# Substitutions in a minibinder against a splicing factor 11-like protein

The binder covers a surface formed by two helices, a short loop and an adjoining strand of serine/arginine-rich splicing factor 11-like from Cyprininae. Nonpolar side chains occupy the middle of this patch, with polar groups and exposed backbone around its rim. The binder is an 89-residue helical protein that faces the patch with its first two helices. All structures and binding effects described here come from prediction, not from laboratory measurement.

Target sequence: MTSSTNVIQVTNVSPSSTAEQMRTLFGFIGTIDELRLFPPDDSPLPVTSRVCFVKFHEPESVGVSQHLTNTVFVDRALIVVPFAEDRPTCFPAVNCYPLSCVSI

Starting binder sequence: DKEEKKYFKQLEKLINRAEKFLKKLLKSGNVDEMLILIQVARNIIKKFKKYKKYKKYVKKEEKKLKKFIRAFKKMEKIQELKKKKKNNN

In silico complex, binder last:
């Protein structure tokens, strides 16, 4: 049961994907309260993959959206998991960037 | 199993939602968003293909999806013709 979270983490997102495309993809599942795509569309950093965080208005959408795991979007399969809210300051903070998305 | 039935019922709901949105996108002519939903529907239908007991359902839904793909291709062609008309003006 994931009734304690309204947020999903979507990984393995193509570097050519945009926040608008992510809104379209998850918008038919549920009402989106907030969406963030890292790195941003205009980031100067080299991008090998992107991570998207989506906060749904309804917690039921978290379970439904996980069915998109292994759905090919653009050129690779998405991974959709619930994002634990035991650290609410990580969403949407820069400090919570996945290390795999940031070139050091 | 009962968990398996729940899983596939949820996938059916997703397909139905995607088909509703595709009908709306046909009216608006948004080719890019249609492509996204067609890709999603195709991948969800693939999950049913692994199980013989859903063979009739898969056949039905693939037929519906093919209709949306044909409509998408017609809209894509219309967009190309509109670009040519603008260039000629």
């Amino acid at each position: 049961m994931t009734s304690s979270t309204n947020v999903i983490q979507v990984t393995n997102v193509s570097p050519s994907s945009t926040a608008e495309q992510m809104r379209t993809l998850f918008g038919f599942i549920g009402t989106i309260d907030e969406l963030r795509l890292f790195p941003p569309d205009d980031s100067p950093l080299p991008v090998t993959s992107r991570v998207c965080f989506v906060k749904f208005h309804e917690p039921e959408s978290v379970g439904v959206s996980q069915h998109l795991t292994n759905t090919v979007f653009v050129d690779r399969a998405l991974i959709v998991v619930p994002f634990a809210e035991d650290r609410p300051t990580c969403f949407p903070a820069v400090n919570c960037y996945p290390l795999s998305c940031v070139s050091i | 199993d009962k968990e398996e039935k729940k899983y596939f019922k949820q996938l059916e709901k997703l397909i139905n939602r995607a088909e509703k949105f595709l009908k709306k996108l046909l009216k608006s002519g948004n080719v890019d968003e249609m492509l996204i939903l067609i890709q999603v529907a195709r991948n969800i239908i693939k999950k049913f293909k692994k199980y013989k007991k859903y063979k009739k359902y898969v056949k039905k839904e693939e037929k519906k999806l093919k209709k949306f793909i044909r409509a998408f291709k017609k809209m894509e062609k219309i967009q190309e013709l509109k670009k040519k008309k603008k260039n000629n003006n």

In the starting model, binder helix 1 runs past the target's His67, Val64 and Phe28, while helix 2 crosses Thr24, Leu25 and Phe28 and reaches the segment from Thr69 to Phe73. Each mutant is made from, and compared with, the current lead, meaning the best design up to that point.

## The two binder helices and the rim of the site

Leu11 to Ile with Ala18 to Lys gives a poorer predicted binder. In the starting design, Leu11 rests against the target's His67 and Ala18 just grazes its Phe28. The mutant cannot be placed reliably. A long, charged lysine may fit badly beside the aromatic ring, but the two substitutions are not separated.

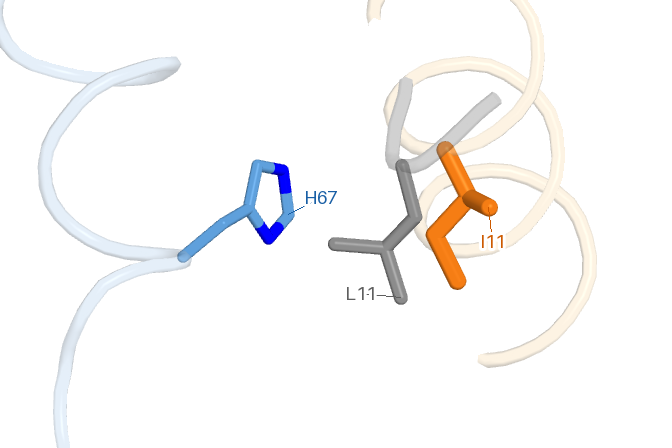
Leu11 to Ile beside target His67, overlaid on the starting pose, with the old side chain gray, the new one orange and target residues blue. Only one of the repeated predictions is pictured each time, with dashes for its possible hydrogen bonds; the text follows the consensus of the predictions, so the two can differ.

With Glu33 to Lys, computed binding goes up. Lysine still touches the target's Thr24 but gives up the hydrogen bond that glutamate made to it, and binder Leu14 gains contact with target Ile29. A positive charge may better suit the neighbourhood of the target's Glu20, although this model shows no salt bridge. The mutant becomes the current lead.

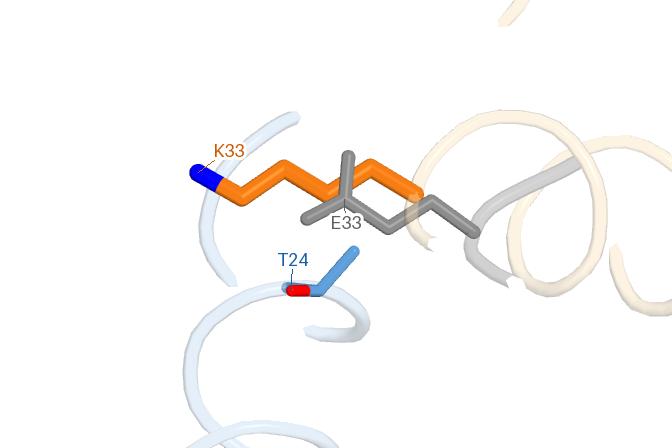
Glu33 to Lys beside target Thr24.

Combining Tyr7 to Glu, Leu14 to Phe, Phe21 to Tyr and Lys47 to Glu sends computed binding down. The pose shifts: Glu7 hydrogen-bonds to the target's His67, Phe14 trades target Leu68 for Phe28, and Tyr21 stays on Phe28. Glu47 lies against His67 and lacks lysine's hydrogen bonds to the target's Thr69 backbone and Thr71, one plausible cost among several changes.

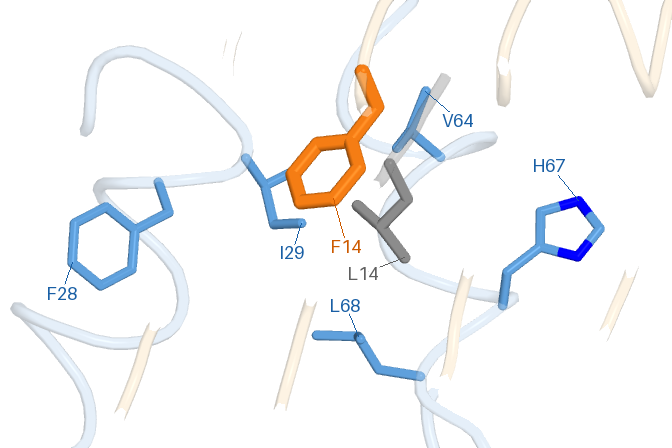
Leu14 to Phe among target Phe28, Ile29, Val64, His67 and Leu68.

## The nonpolar centre and its flanks

The mutant carrying Leu11 to Val and Val40 to Pro is a poorer predicted binder. Val11 loses hold of the target's His67. Pro40 keeps target Leu25 and reaches Thr71 but leaves Phe28 and Phe73, and binder Asn43 loses its hydrogen bond to the target's Val72 backbone. Proline lacks a backbone NH and may distort helix 2.

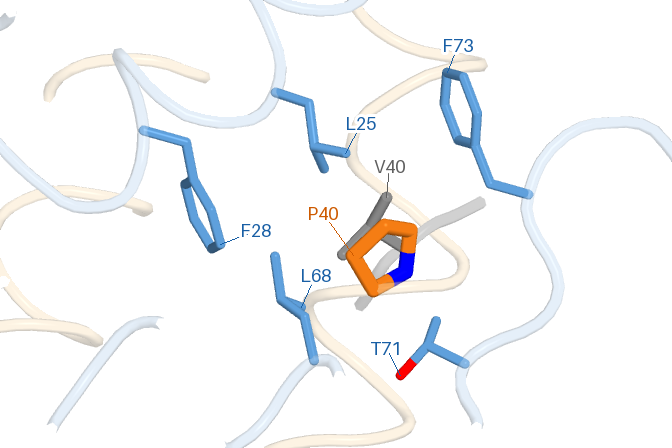
Val40 to Pro near target Leu25, Phe28, Leu68, Thr71 and Phe73.

Ile36 to Leu with Lys47 to Gly brings computed binding sharply down, and no dependable pose emerges. In the lead, Ile36 nestles among the target's Gln21, Thr24, Leu25 and Phe73, while Lys47 bonds to Thr69 and Thr71. Leucine reshapes the first contact and glycine removes the side chain behind the second, so either could be responsible.

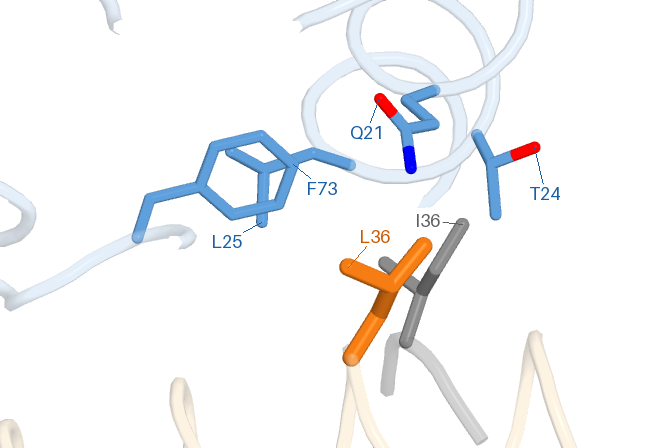
Ile36 to Leu among target Gln21, Thr24, Leu25 and Phe73.

A much poorer predicted binder results from Asn43 to Ile with Lys47 to Asn. Its placement is uncertain. Isoleucine cannot reproduce the side-chain hydrogen bond from Asn43 to the target's Val72 backbone, and asparagine may be too short to reach target Thr69 as lysine does.

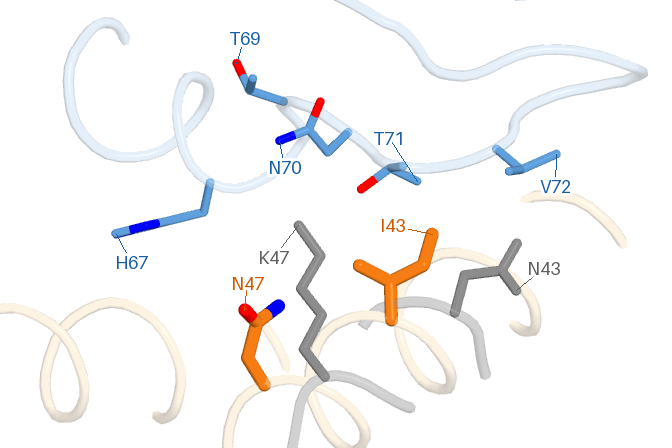
Lys47 to Asn and Asn43 to Ile along target His67 and Thr69 to Val72.

When Tyr7 to Trp is paired with Leu14 to Phe, computed binding goes down steeply. The lead's Tyr7 leans on the target's His67, and Leu14 sits among target Ile29, Val64 and Leu68. Larger side chains may crowd this face, but the mutant has no trustworthy pose in which to check.

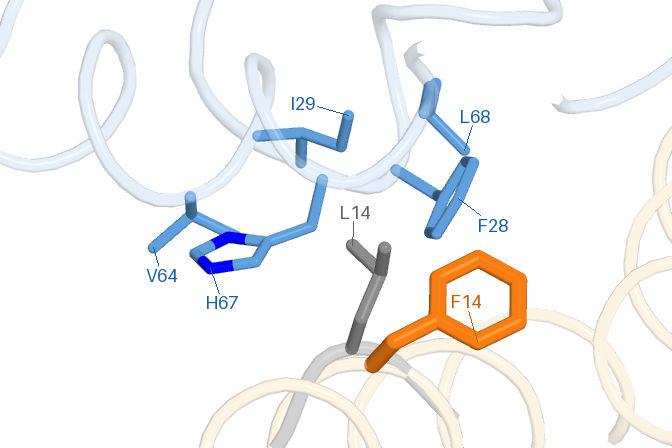
Leu14 to Phe, overlaid on the lead's pose, with target Phe28, Ile29, Val64, His67 and Leu68.

Leu11 to Val alone makes a poorer predicted binder. Valine still meets the target's His67, and binder Gln10 even gains a hydrogen bond to that residue. The contacts do not account for the decline.

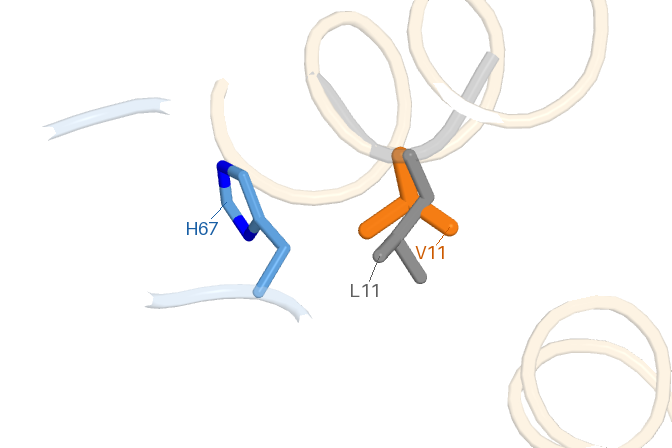
Leu11 to Val beside target His67.

## The surface around target Leu25 and Phe28

Computed binding goes up with Arg17 to Lys and Val40 to Ile. Lys17 stays against the target's Phe28 but drops arginine's hydrogen bonds to the Phe28 and Ile29 backbone. Ile40 keeps target Leu25 and Phe73 and exchanges Phe28 for Leu68 and Thr71. Its extra carbon may fill the centre better, although neither substitution is tested alone. Both are carried forward.

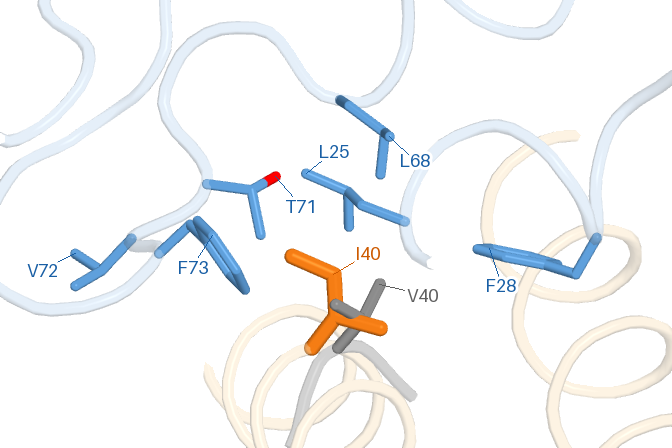
Val40 to Ile among target Leu25, Phe28, Leu68, Thr71, Val72 and Phe73.

Ile40 to Met yields a far poorer predicted binder. Methionine touches much the same target residues, with Phe28 replacing Leu68, while binder Leu14 loses the target's His67. Since valine and isoleucine both serve here, the site appears to prefer a compact, β-branched side chain to a long, flexible one.

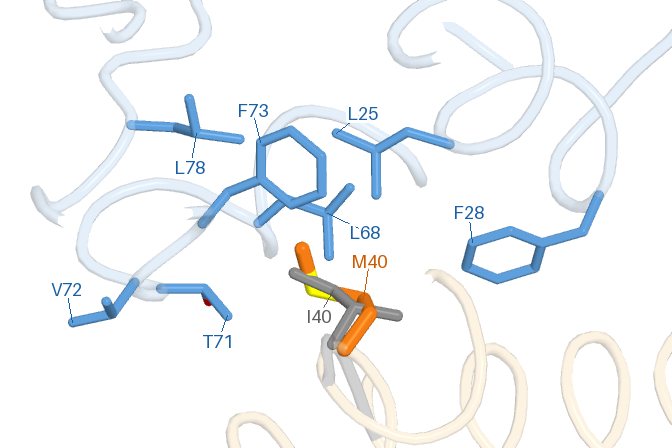
Ile40 to Met among target Leu25, Phe28, Leu68, Thr71, Phe73 and their neighbours.

Leu37 to Ile with Lys86 to His produces a better predicted binder. Ile37 retains the target's Phe28 and adds Thr24, whereas position 86, in helix 3, has no lasting target contact before or after. The branch close to the backbone at position 37 is the likelier cause, though it is not isolated. This mutant takes over as the current lead.

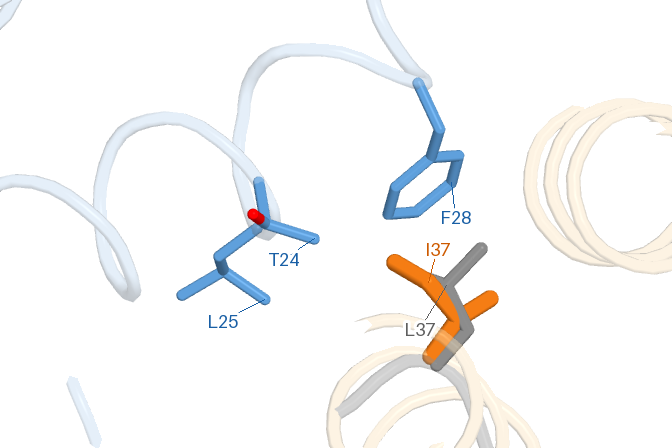
Leu37 to Ile beside target Thr24, Leu25 and Phe28.

After Ala18 to Met, computed binding goes down. Both side chains contact the target's Phe28, but binder Leu14 now loses target His67, and binder Ile40 loses Phe28 and Leu68. In this background, the added bulk may disturb how neighbouring residues sit.

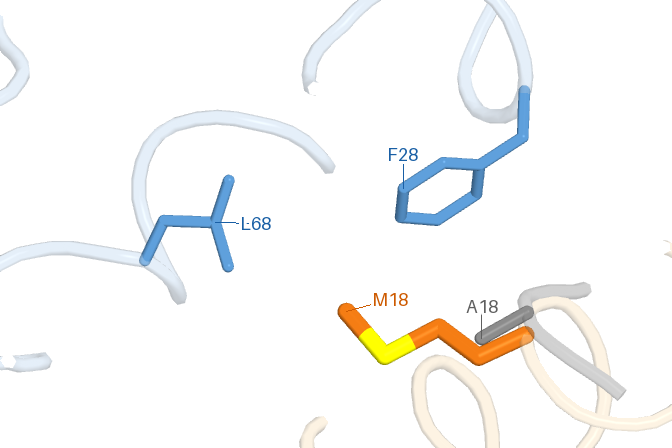
Ala18 to Met near target Phe28 and Leu68.

## The target strand and loop

Phe21 to Ala together with Gln39 to Asn makes a much poorer predicted binder. Ala21 hardly reaches the target's Phe28. Gln39 lies against target Phe73 and bonds to the Val74 backbone, whereas the shorter Asn39 bonds to Val72 instead. Binder Leu14 also loses Phe28 and Ile29. The decline cannot be assigned to either substitution.

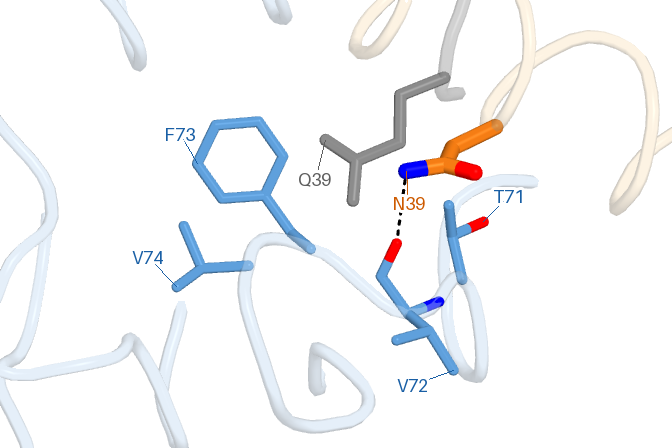
Gln39 to Asn along target Thr71, Val72, Phe73 and Val74.

With Leu11 to Val, Asn43 to Gln, Lys47 to Arg and Phe48 to Tyr, computed binding goes up. Gln43 preserves the hydrogen bond to the target's Val72 backbone and adds contact with Thr71 and Val72. Arg47 keeps the lead's bonds to the backbone of target His67 and Thr69, and moves from Thr71 to Asn70. Val11 remains against His67, and position 48 stays off the interface. Because Val11 alone was unfavourable earlier, the longer polar side chains are the more plausible source of the gain. All four substitutions enter the current lead.

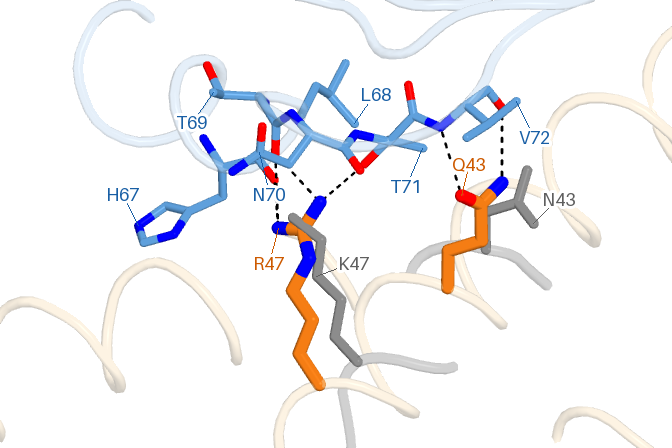
Lys47 to Arg and Asn43 to Gln along target His67 to Val72.

A large fall in computed binding follows Leu14 to Phe, Ile37 to Met, Ile44 to Met and Arg47 to Leu. The mutant cannot be positioned with confidence. In the lead, Leu14 and Ile37 both meet the target's Phe28, and Ile44 skims its His67, Leu68 and Thr71. These nonpolar side chains all change shape at once, and leucine cannot supply the hydrogen bonds of Arg47.

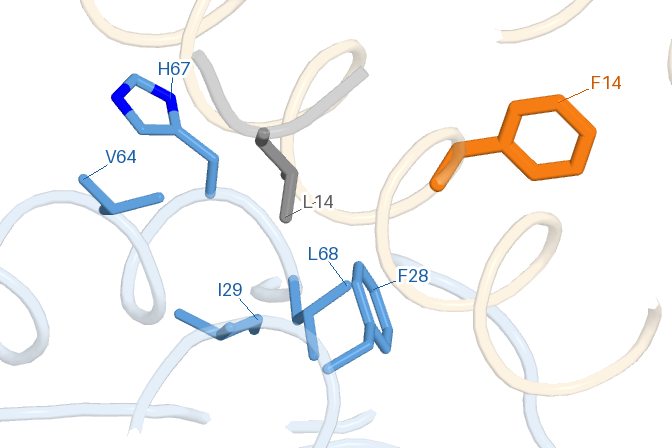
Leu14 to Phe, overlaid on the lead's pose, with target Phe28, Ile29, Val64, His67 and Leu68.

Tyr7 to Asn, Lys33 to Arg, Ile36 to Met and Arg47 to Ile together give a far poorer predicted binder, with no reliable pose. The substitutions affect the lead's Tyr7 contact with target His67, a salt bridge now present between Lys33 and target Glu20, and the fit of Ile36 against target Thr24, Leu25 and Phe73. Position 47 again loses its hydrogen-bonding side chain, which may contribute.

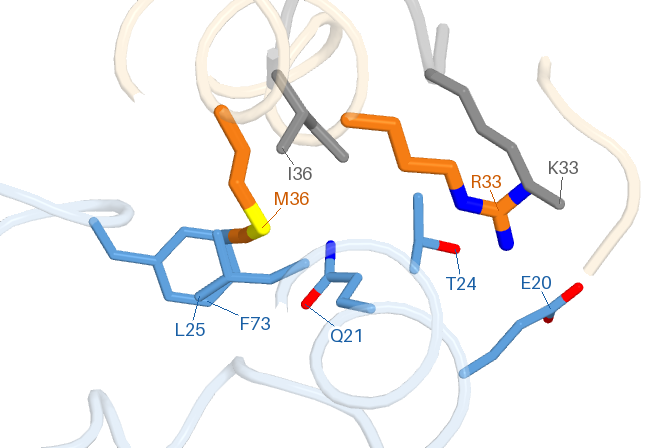
Ile36 to Met and Lys33 to Arg near target Glu20, Gln21, Thr24, Leu25 and Phe73.

## Binder helix 1 beside target Phe28

Asp1 to Ser with Ala18 to Met leaves computed binding about level, and the lead is kept. Position 1 lies off the interface, and Met18 touches the target's Phe28 as alanine does. The contact losses seen earlier with Met18 do not recur, so its cost seems to depend on the surrounding sequence.

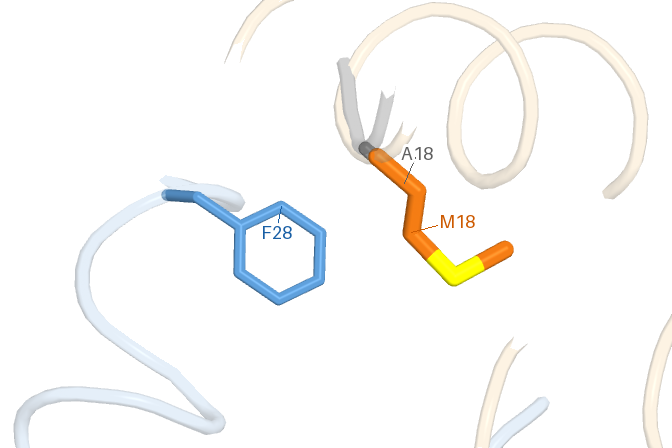
Ala18 to Met beside target Phe28.

For Phe21 to Ser with Arg47 to Lys, computed binding is essentially unchanged, and neither is adopted. Ser21 only brushes the target's Phe28. Lys47 loses target Asn70 but holds the backbone bonds to His67 and Thr69, while binder Leu14 and Ile40 gain target Leu68. An aromatic ring at position 21 therefore appears dispensable in this setting.

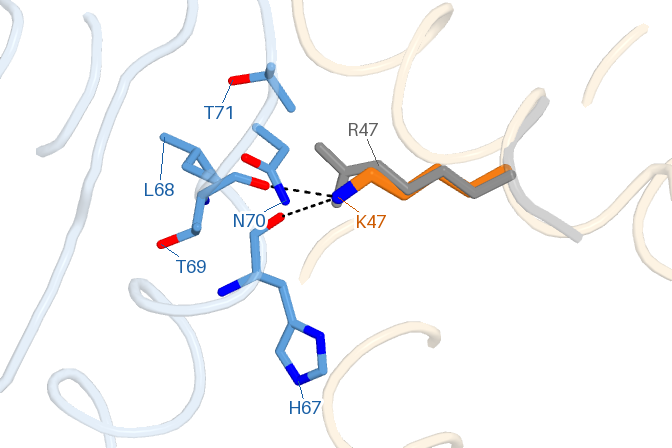
Arg47 to Lys along target His67 to Thr71.

Phe21 to Leu with Ile44 to Ala is a much poorer predicted binder. Leu21 maintains contact with the target's Phe28, but Ala44 loses isoleucine's light contact with target His67, Leu68 and Thr71, and binder Ile36 comes away from Thr24 and Leu25. Given the tolerance of Ser21, Ile44 may support the interface more than its contacts suggest, though it is not tested alone.

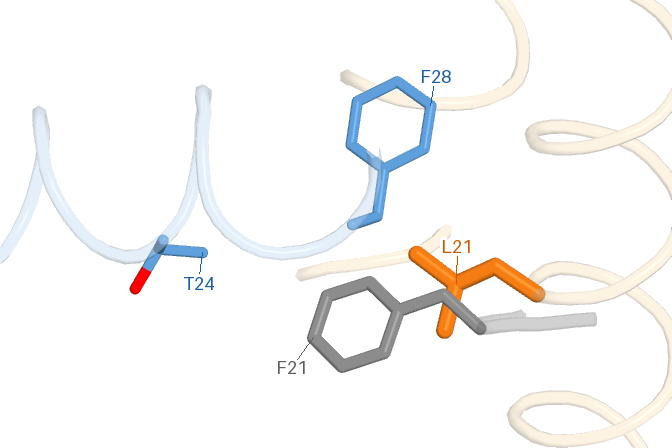
Phe21 to Leu near target Thr24 and Phe28.

## What the target surface favours

The best design overall is the lead that acquired Gln43 and Arg47. It also carries Val11, Lys17, Lys33, Ile37, Ile40, Tyr48 and His86. It is a far better predicted binder than the starting design, and its interface is modelled with confidence.

Final binder sequence: DKEEKKYFKQVEKLINKAEKFLKKLLKSGNVDKMLIIIQIARQIIKRYKKYKKYKKYVKKEEKKLKKFIRAFKKMEKIQELKKKKHNNN

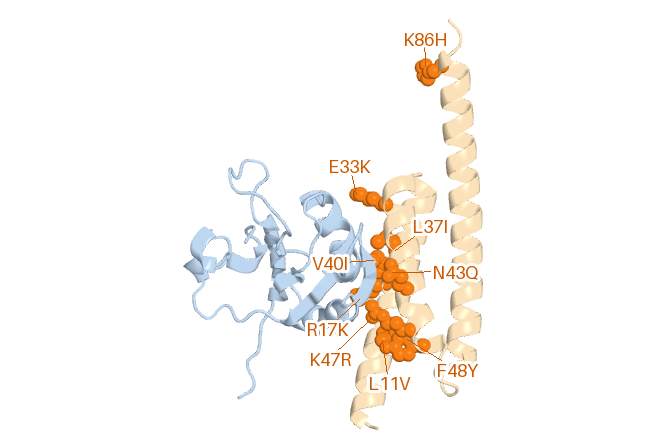
The whole final complex, with the target pale blue, the binder pale orange and side chains that differ from the start as orange spheres.

The predictions favour medium-sized, branched nonpolar side chains at the centre. Binder Leu14 spans the target's Phe28, Ile29, Val64 and His67, while isoleucines at 36, 37 and 40 together cover its Thr24, Leu25, Phe28, Thr71 and Phe73. At the rim, they favour lysine at binder position 33, facing target Glu20, and long hydrogen-bond donors facing exposed target backbone: glutamine at 43 for Val72, and arginine or lysine at 47 for His67 and Thr69. Binder Tyr7, Gln10 and Val11 surround the target's His67, and Lys17 bonds to its Ile29 backbone.

The clearest thing to avoid, by these predictions, is methionine at binder position 40, and methionine at 18 offers no advantage. Proline at 40, phenylalanine at 14, alanine at 44, replacements for Tyr7 or Ile36, and loss of the basic side chain at 47 all occur only in poorer predicted binders. Each is accompanied by other substitutions, so these warnings are less certain.